Redesigning a minibinder against an archaeal HEPN domain protein

The surface this binder covers is mostly helical, with lysines and glutamates scattered among hydrophobic side chains and an aromatic-rich loop at one side. It belongs to a HEPN domain-containing protein from Archaea, and the sequence used here may be just one domain of it.

Target sequence: MDRVDYHLAEADERLETARILLDHKRPKDAIGRAYYAMYHAARAILLTRDISPRTHKGLIQKFGEVFVKTELVSKKYSVLLSKAESLREMADYDVIHKFTMEEAEVIVSDADKFIEKIEKILEKEG

The starting design, an 85-residue minibinder: MSEKMKKIAEELVEFLIKNLKSKSKGALKKAASEVIAKAFKELNSEPFWNEDDDDDDDGYDFDDIYKLYKLITKLFKLLVKKIKQ

Computed backbone of the complex, before any changes:
């Protein structure tokens, strides 16, 4: 399994885990997994451009530079990455803020669409 | 949208300044939760299941949004740090 296929498999696994966590009423955990699903999908497509960022910041910035500035994807995909990363980071403090199922369902649904878009691009290029 | 982003950022900074003066851990916890709630309310993206990749030209780029979310996260963490002192 090459590195692109590895990250695509990780993306799918994280998304499935997020769905299971929603089924079990675990919204903060589902948000975290949804972000990492998108993270792995973004890593996969950046690897097809020989780009391998080492930080979350670097990944989000390179994704915007390579795919949003070139208009291969709408800027809303970079917005989603930034939002999800921020929410994942804040979710570690759930004793201060309790995330709702509705909030988690939105992020998981958005992650599904993010991954679908990445997979469409990879299929057309492949 | 650039004006919307500036407005959101200004409101969050004013909110932080006001609440960092508090010595009440209960008030600080409420303030931290409100940062997250405001981020969801004001910055919640529309779902992307539409196949159109169009976006409005609302005067912002993805880098502005990234910076705003990092600001929100930093404000939240500053409030959490104050709670733990």
């Amino acid at each position: 399994m090459d590195r692109v296929d590895y990250h695509l498999a990780e993306a799918d696994e994280r998304l499935e885990t997020a769905r299971i966590l929603l089924d079990h009423k675990r919204p903060k955990d589902a948000i975290g997994r949804a972000y990492y699903a998108m993270y792995h999908a973004a890593r996969a497509i950046l690897l097809t451009r020989d780009i391998s960022p080492r930080t979350h910041k670097g990944l989000i910035q390179k994704f915007g530079e390579v795919f949003v500035k070139t208009e291969l994807v709408s800027k809303k995909y970079s917005v989603l990455l930034s939002k999800a990363e921020s929410l994942r980071e804040m979710a570690d403090y759930d004793v201060i803020h309790k995330f709702t199922m509705e909030e988690a369902e939105v992020i998981v649904s958005d992650a599904d669409k993010f991954i679908e878009k990445i997979e469409k691009i990879l299929e057309k290029e492949g | 949208m650039s004006e919307k982003m500036k407005k959101i950022a200004e409101e969050l900074v004013e909110f932080l300044i006001k609440n960092l003066k508090s010595k009440s851990k209960g008030a600080l916890k409420k303030a931290a939760s409100e940062v997250i709630a405001k981020a969801f309310k004001e910055l919640n993206s529309e779902p992307f299941w539409n196949e159109d990749d169009d976006d409005d030209d609302d005067g912002y780029d993805f880098d502005d949004i990234y910076k705003l979310y990092k600001l929100i996260t930093k404000l939240f963490k500053l409030l959490v740090k104050k709670i733990k002192q």

Every structure and binding effect below is a prediction from computer-modelled interfaces, with nothing measured. Each mutant makes one substitution in the best design so far and is compared with it.

1. Q: Binder Val80, in helix 4, rests against the target's Tyr93 and Ile96. Before I put V80L on the order sheet, does it hurt predicted binding? A: Yes, predicted binding suffers. Leucine reaches the same target residues, so the contacts offer no clear explanation. The shorter valine may simply fit this spot better.

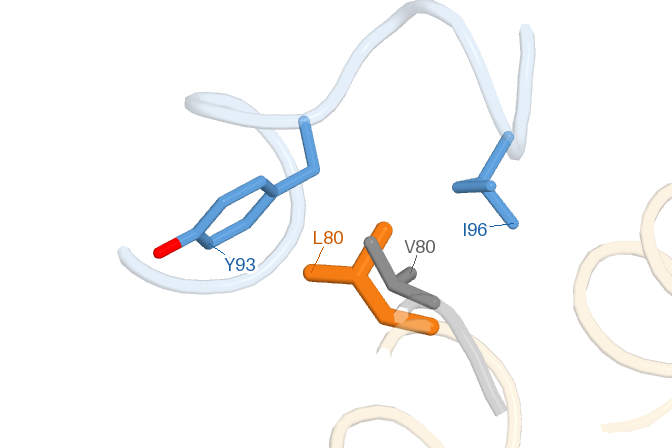
V80L beside target Tyr93 and Ile96, with the old side chain in gray, the new one in orange and target residues in blue. Throughout, dashed lines are the polar contacts of just the one model drawn; only those that persist from model to model count as bonds in the text.

2. Q: Binder Lys77, in helix 4, lies against target Glu89 and forms a salt bridge with it. How is predicted binding affected by K77T? A: Negatively. Threonine makes no lasting contact with the target. It has neither lysine's reach nor its positive charge, so the lost pairing with the glutamate is the likely cost.

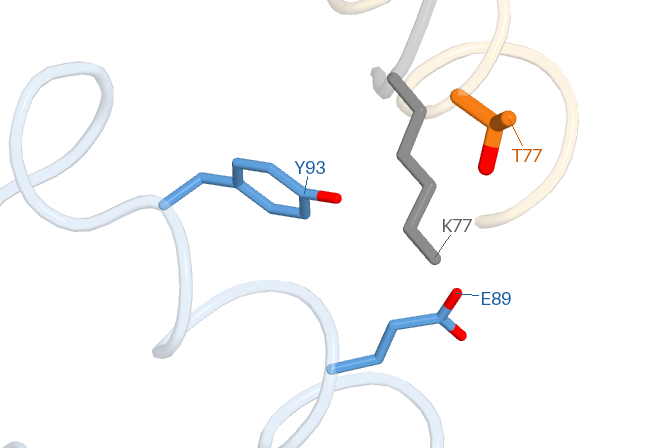
K77T with target Glu89 and Tyr93.

3. Q: Binder Asp63, in helix 4, only grazes target Gln61. Is the D63L mutant a poorer binder than the best design so far? A: No, it is predicted to be about equivalent, and it is not kept. Leucine also just brushes Gln61. A hydrophobic side chain probably gains little where there is so little surface to bury.

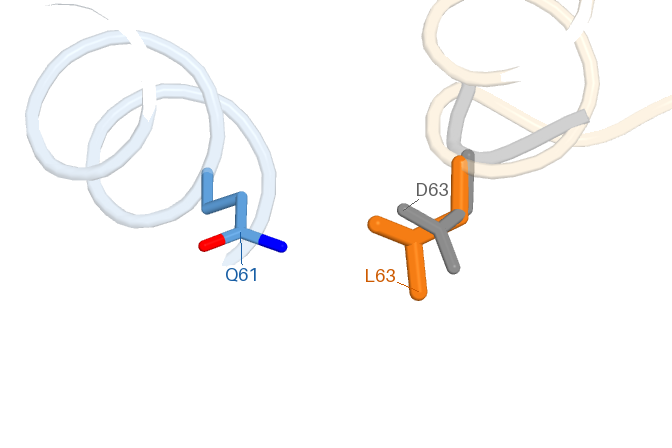
D63L with target Gln61.

4. Q: Binder Ser33, in helix 2, sits against target His97 and hydrogen-bonds to it. Would ordering S33Y cost me any binding? A: Yes, the modelled binding weakens. Tyrosine leans on target Ile96 instead, the hydrogen bond disappears, and binder Ile36 also loses touch with His97. The ring seems too large for the place serine fills beside the histidine.

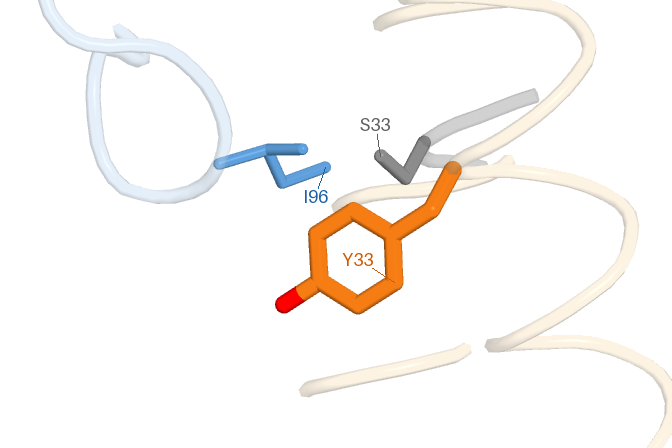
S33Y with target Ile96, the old binder laid onto the new pose.

5. Q: Binder Asn44, in the loop after helix 2, hydrogen-bonds to target Lys83. What does N44L do to binding? A: It lowers it, by the prediction. Leucine settles against target Glu103 and Ile107 but cannot make the side-chain hydrogen bond. Binder Ser33 also loses target His97, and binder Ile36 loses target Met90. The new packing apparently fails to repay those losses.

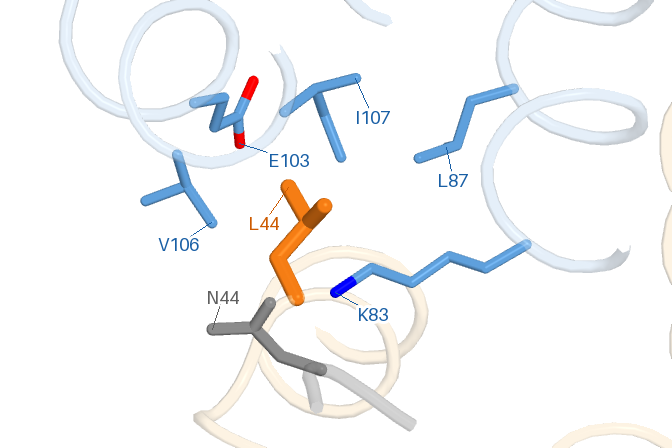
N44L with target Lys83, Leu87, Glu103, Val106 and Ile107.

6. Q: Binder Tyr69, in helix 4, lies across target Ser82, Lys83 and Ser86. Does the Y69S mutant bind less well than the best design so far? A: Yes, it is computed to be a poorer binder. Serine hydrogen-bonds to target Ser86 and the backbone of Ser82, but the ring's packing is gone. Even on this polar patch, broad coverage seems to be worth more than the new bonds.

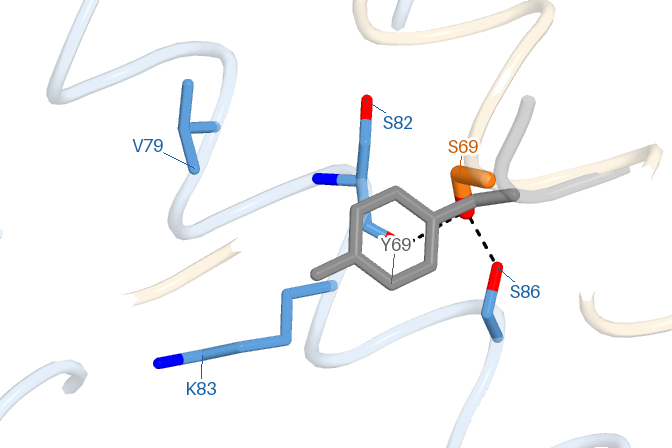
Y69S with target Val79, Ser82, Lys83 and Ser86.

7. Q: Binder Phe62, at the start of helix 4, covers target Gly64 and Val68. If F62S goes on the order sheet, does binding suffer? A: No, it is predicted to be essentially neutral, and phenylalanine stays. Serine still touches Val68, while binder Lys29 picks up target Ile96 and binder Lys77 picks up target Tyr93. Either the ring adds little here or those distant gains offset its loss.

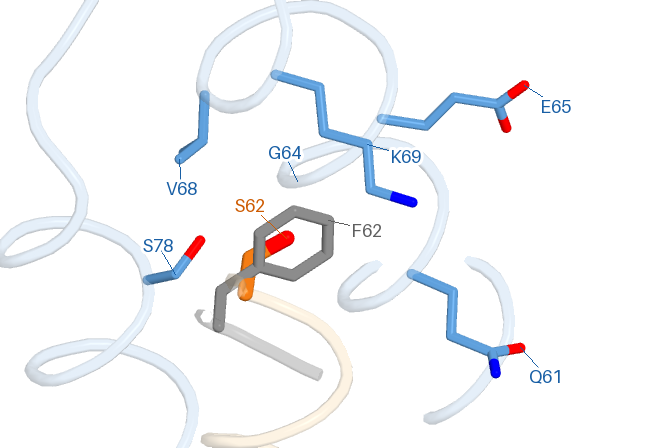
F62S with target Gln61, Gly64, Glu65, Val68, Lys69 and Ser78.

8. Q: Binder Ile83, near the end of helix 4, makes only glancing contact with target Ile96. How is binding affected by I83L? A: Negatively, in the model. Leucine actually sits more fully against Ile96, so the contacts do not account for the drop.

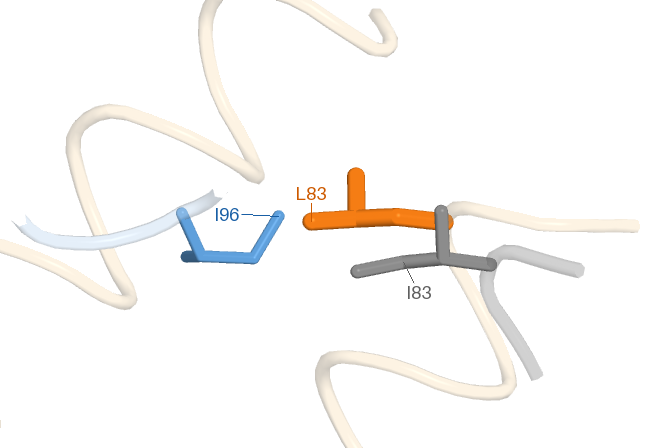
I83L with target Ile96.

9. Q: Binder Glu51, in the acidic loop between helices 3 and 4, has no stable contact with the target. Is the E51T mutant a poorer binder than the best design so far? A: No, it is predicted to be a far better one, and E51T is carried forward. Thr51 makes a backbone hydrogen bond with target Lys76, binder Leu43 meets target Val79, and binder Ile65 meets target Lys75. The gain comes despite binder Asp56 nearing the like-charged target Glu71. Removing a charge from such an acidic loop may let it settle more favorably.

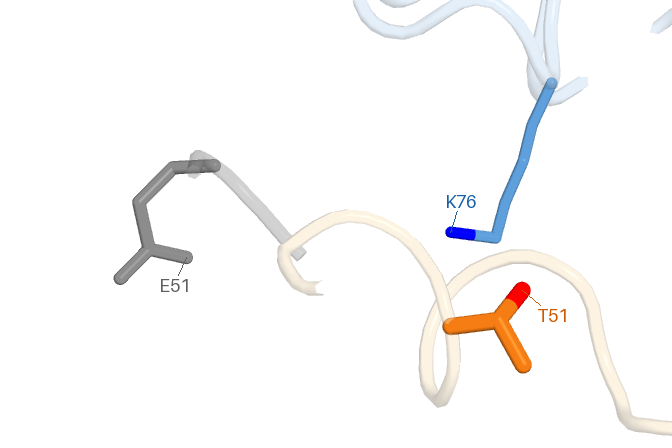
E51T with target Lys76, the old binder laid onto the new pose.

10. Q: Binder Ser33 still touches and hydrogen-bonds to target His97. Before I order S33D, does it hurt binding? A: Yes, predicted binding suffers badly. Aspartate keeps both interactions with His97, but the contacts of binder Leu43 with target Val79 and binder Ile65 with target Lys75 vanish. The local contacts don't explain the fall, though burying a charge may be costly. Taken with S33Y, this suggests the site prefers something small and neutral.

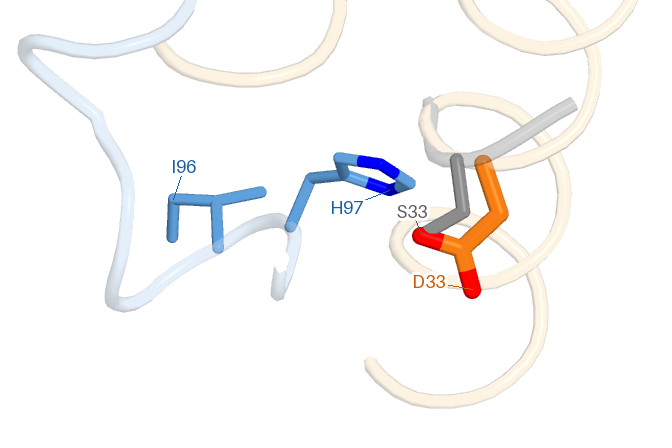
S33D with target Ile96 and His97.

11. Q: Binder Asp58, in the acidic loop, forms a salt bridge with target Lys75. How does binding respond to D58W? A: The model has it falling sharply. Tryptophan hardly reaches Lys75, and other contacts go too, including binder Trp49 with target Lys113 and binder Leu43 with target Val79. A bulky, uncharged ring probably unsettles the loop as well as breaking the salt bridge.

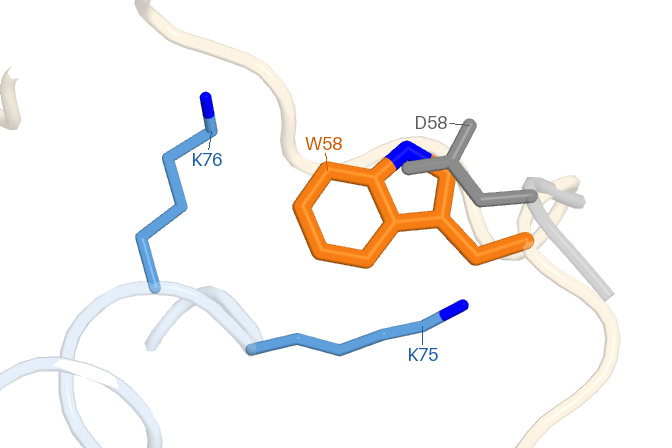
D58W with target Lys75 and Lys76.

12. Q: Binder Ile36, in helix 2, presses on target Met90, His97 and Phe99. Is the I36A mutant a weaker binder than the best design so far? A: No, it is predicted to bind better, so I36A joins E51T in the design. Alanine gives up Met90 but keeps His97 and Phe99, and binder Phe76 now reaches His97 too. The smaller side chain may relieve crowding around the target's loop. Some contacts lapse, including the salt bridge from binder Asp58 to target Lys75, so that bridge appears dispensable here.

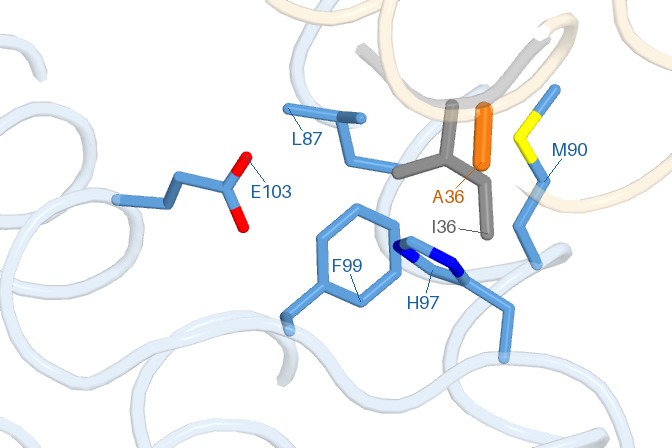
I36A with target Leu87, Met90, His97, Phe99 and Glu103.

13. Q: Binder Glu46, in helix 3, makes no persistent contact with the target. Would putting E46Q on the order sheet set binding back? A: Yes, and by a lot in the prediction. Glutamine makes no lasting contact either, and binder Phe48 loses target Lys76. That hardly explains so large a drop, though the charge may help position this short helix.

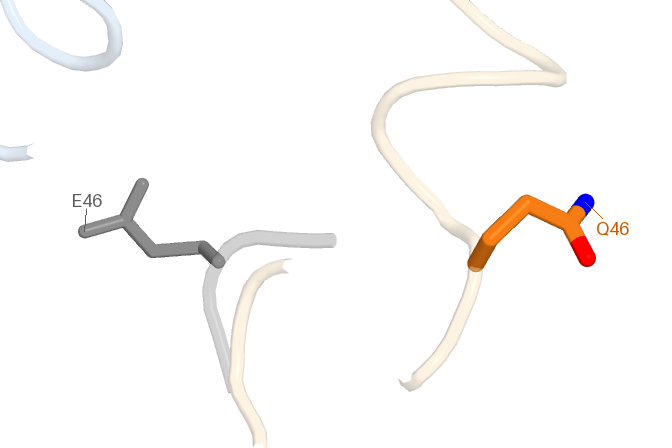
E46Q, with the old binder laid onto the new pose and no target residue close enough to draw.

14. Q: Binder Phe76, in helix 4, nestles against target Met90, Tyr93 and His97. How is binding affected by F76T? A: Very negatively, according to the model. The mutant cannot be placed on the target with confidence, so no new contacts can be described. Threonine is presumably too small to replace a ring that anchors the binder in this cluster.

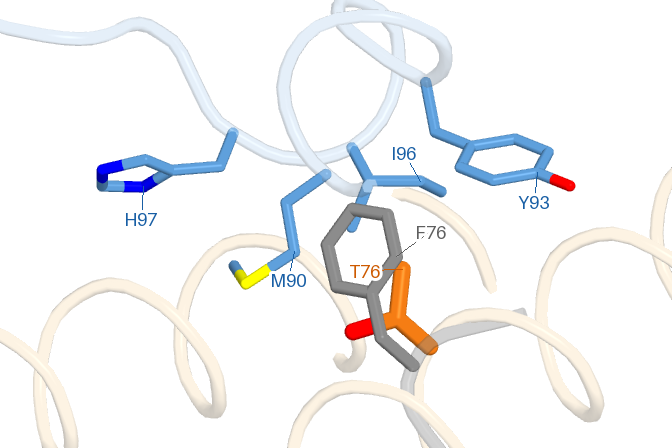
F76T with target Met90, Tyr93, Ile96 and His97.

15. Q: Binder Phe62 now spans target Gly64, Glu65, Val68 and Lys69. Is the F62Y mutant a poorer binder than the best design so far? A: Yes, it is predicted to be far poorer. The binder shifts on the target, and tyrosine ends up against target Lys75, Lys76 and Val79. Since serine was tolerated in the starting design, the trouble may be a lack of room for a hydroxyl at the ring's tip.

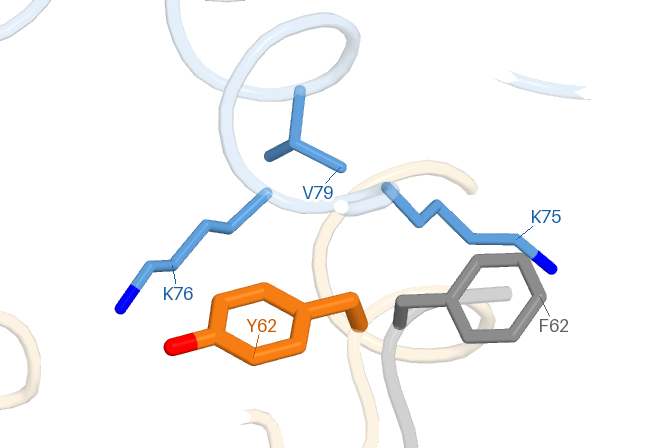
F62Y with target Lys75, Lys76 and Val79, the old binder laid onto the new pose.

16. Q: Binder Ala37, in helix 2, has no regular contact with the target. Before A37S goes on the order sheet, does it harm binding? A: Yes, computed binding drops steeply. Serine just skims target His97, while distant contacts with target Lys69, Lys75 and Val79 are lost. The cause is unclear, but serine favors helices less than alanine does and may disturb the binder's own packing.

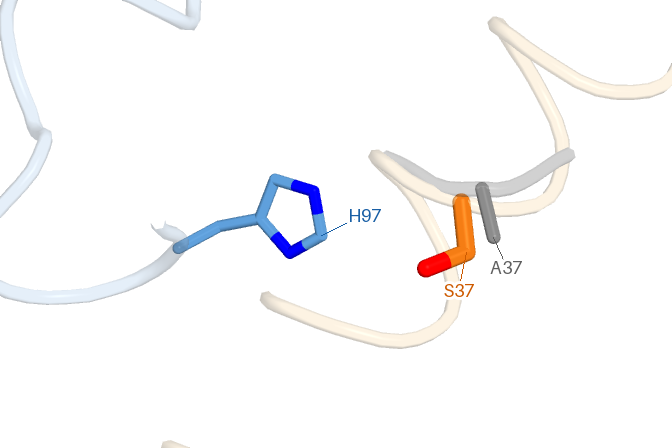
A37S with target His97.

17. Q: Binder Tyr66, in helix 4, rests on target Lys57 and Ile60. What happens to binding with Y66V? A: It is predicted to be much weaker. The pose moves, valine lands on target Val79 and Ser82, and binder Phe40 loses its hold on target Lys83 and Ile107. The long aromatic side chain probably helps keep helix 4 in place by reaching a patch valine cannot.

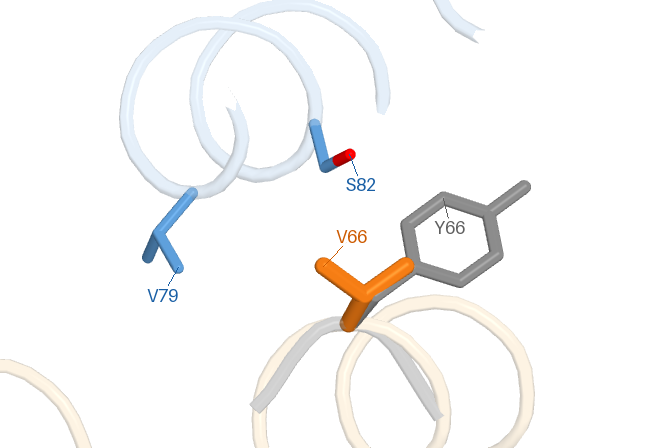
Y66V with target Val79 and Ser82, the old binder laid onto the new pose.

18. Q: Binder Trp49, in helix 3, lies against target Leu80 and Lys113. Does the W49Y mutant bind more poorly than the best design so far? A: Yes, far more poorly in the model. Tyrosine keeps Leu80 but trades Lys113 for target Val79, which binder Leu43 no longer touches. Tryptophan's larger ring system seems better able to span the leucine and the lysine's hydrocarbon stem.

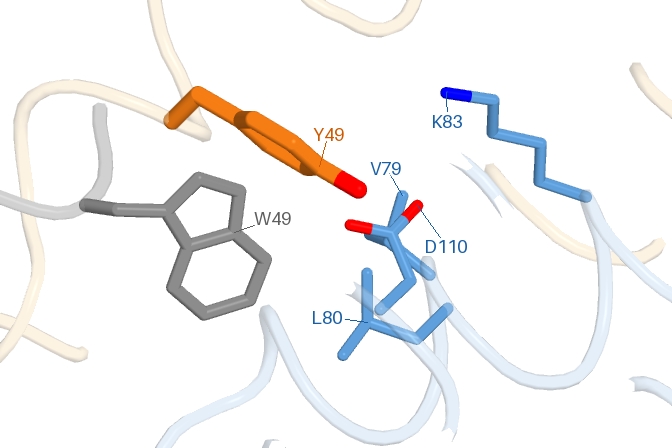
W49Y with target Val79, Leu80, Lys83 and Asp110, the old binder laid onto the new pose.

19. Q: Binder Ala9, in helix 1, has no sustained contact with the target. If I order A9I, does binding suffer? A: Yes, predicted binding suffers heavily. Isoleucine also stays clear of the target, yet binder Ala36, Phe40 and Leu43 lose contacts with target Phe99, Lys83 and Val79, respectively. The extra bulk may push on the binder's fold and displace helix 2.

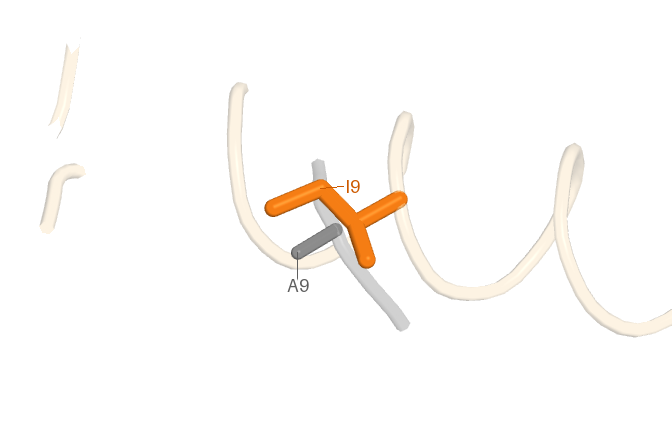
A9I, with no target residue close enough to draw.

The best design overall carries E51T and I36A. It is predicted to bind far better than the start, with a confidently modelled interface.

Final sequence: MSEKMKKIAEELVEFLIKNLKSKSKGALKKAASEVAAKAFKELNSEPFWNTDDDDDDDGYDFDDIYKLYKLITKLFKLLVKKIKQ

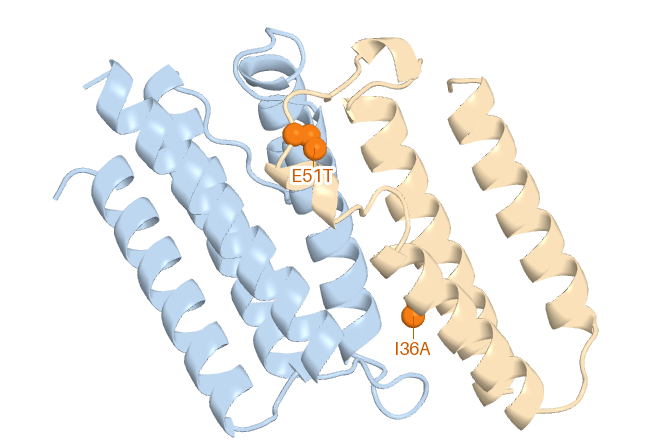
The whole final complex, with the target in pale blue, the binder in pale orange and the side chains that differ from the start as orange spheres.

So what does this target want? The predictions favor large aromatics along binder helix 4: Tyr66 on target Lys57 and Ile60, Tyr69 across target Ser82 to Ser86, and Phe76 against target Met90, Tyr93 and His97. They also favor binder Trp49 over target Leu80 and Lys113, and the positive charge of binder Lys77 opposite target Glu89. Binder Phe40 covers target Leu87 and Ile107, though its importance is untested.

Beside target His97, the predictions prefer small, uncharged binder residues: serine at 33 and alanine at 36 and 37. In the binder's loops they favor asparagine at 44, aspartate at 58 and threonine at 51, although Thr51 has no steady target contact in the final model and may act through loop shape.

The changes to avoid in the binder are shrinking its aromatic anchors, putting tyrosine at 62, and swapping in leucine at 80 or 83. The predictions also warn against treating positions off the interface as free, since both A9I and E46Q cost a great deal without a lasting target contact of their own.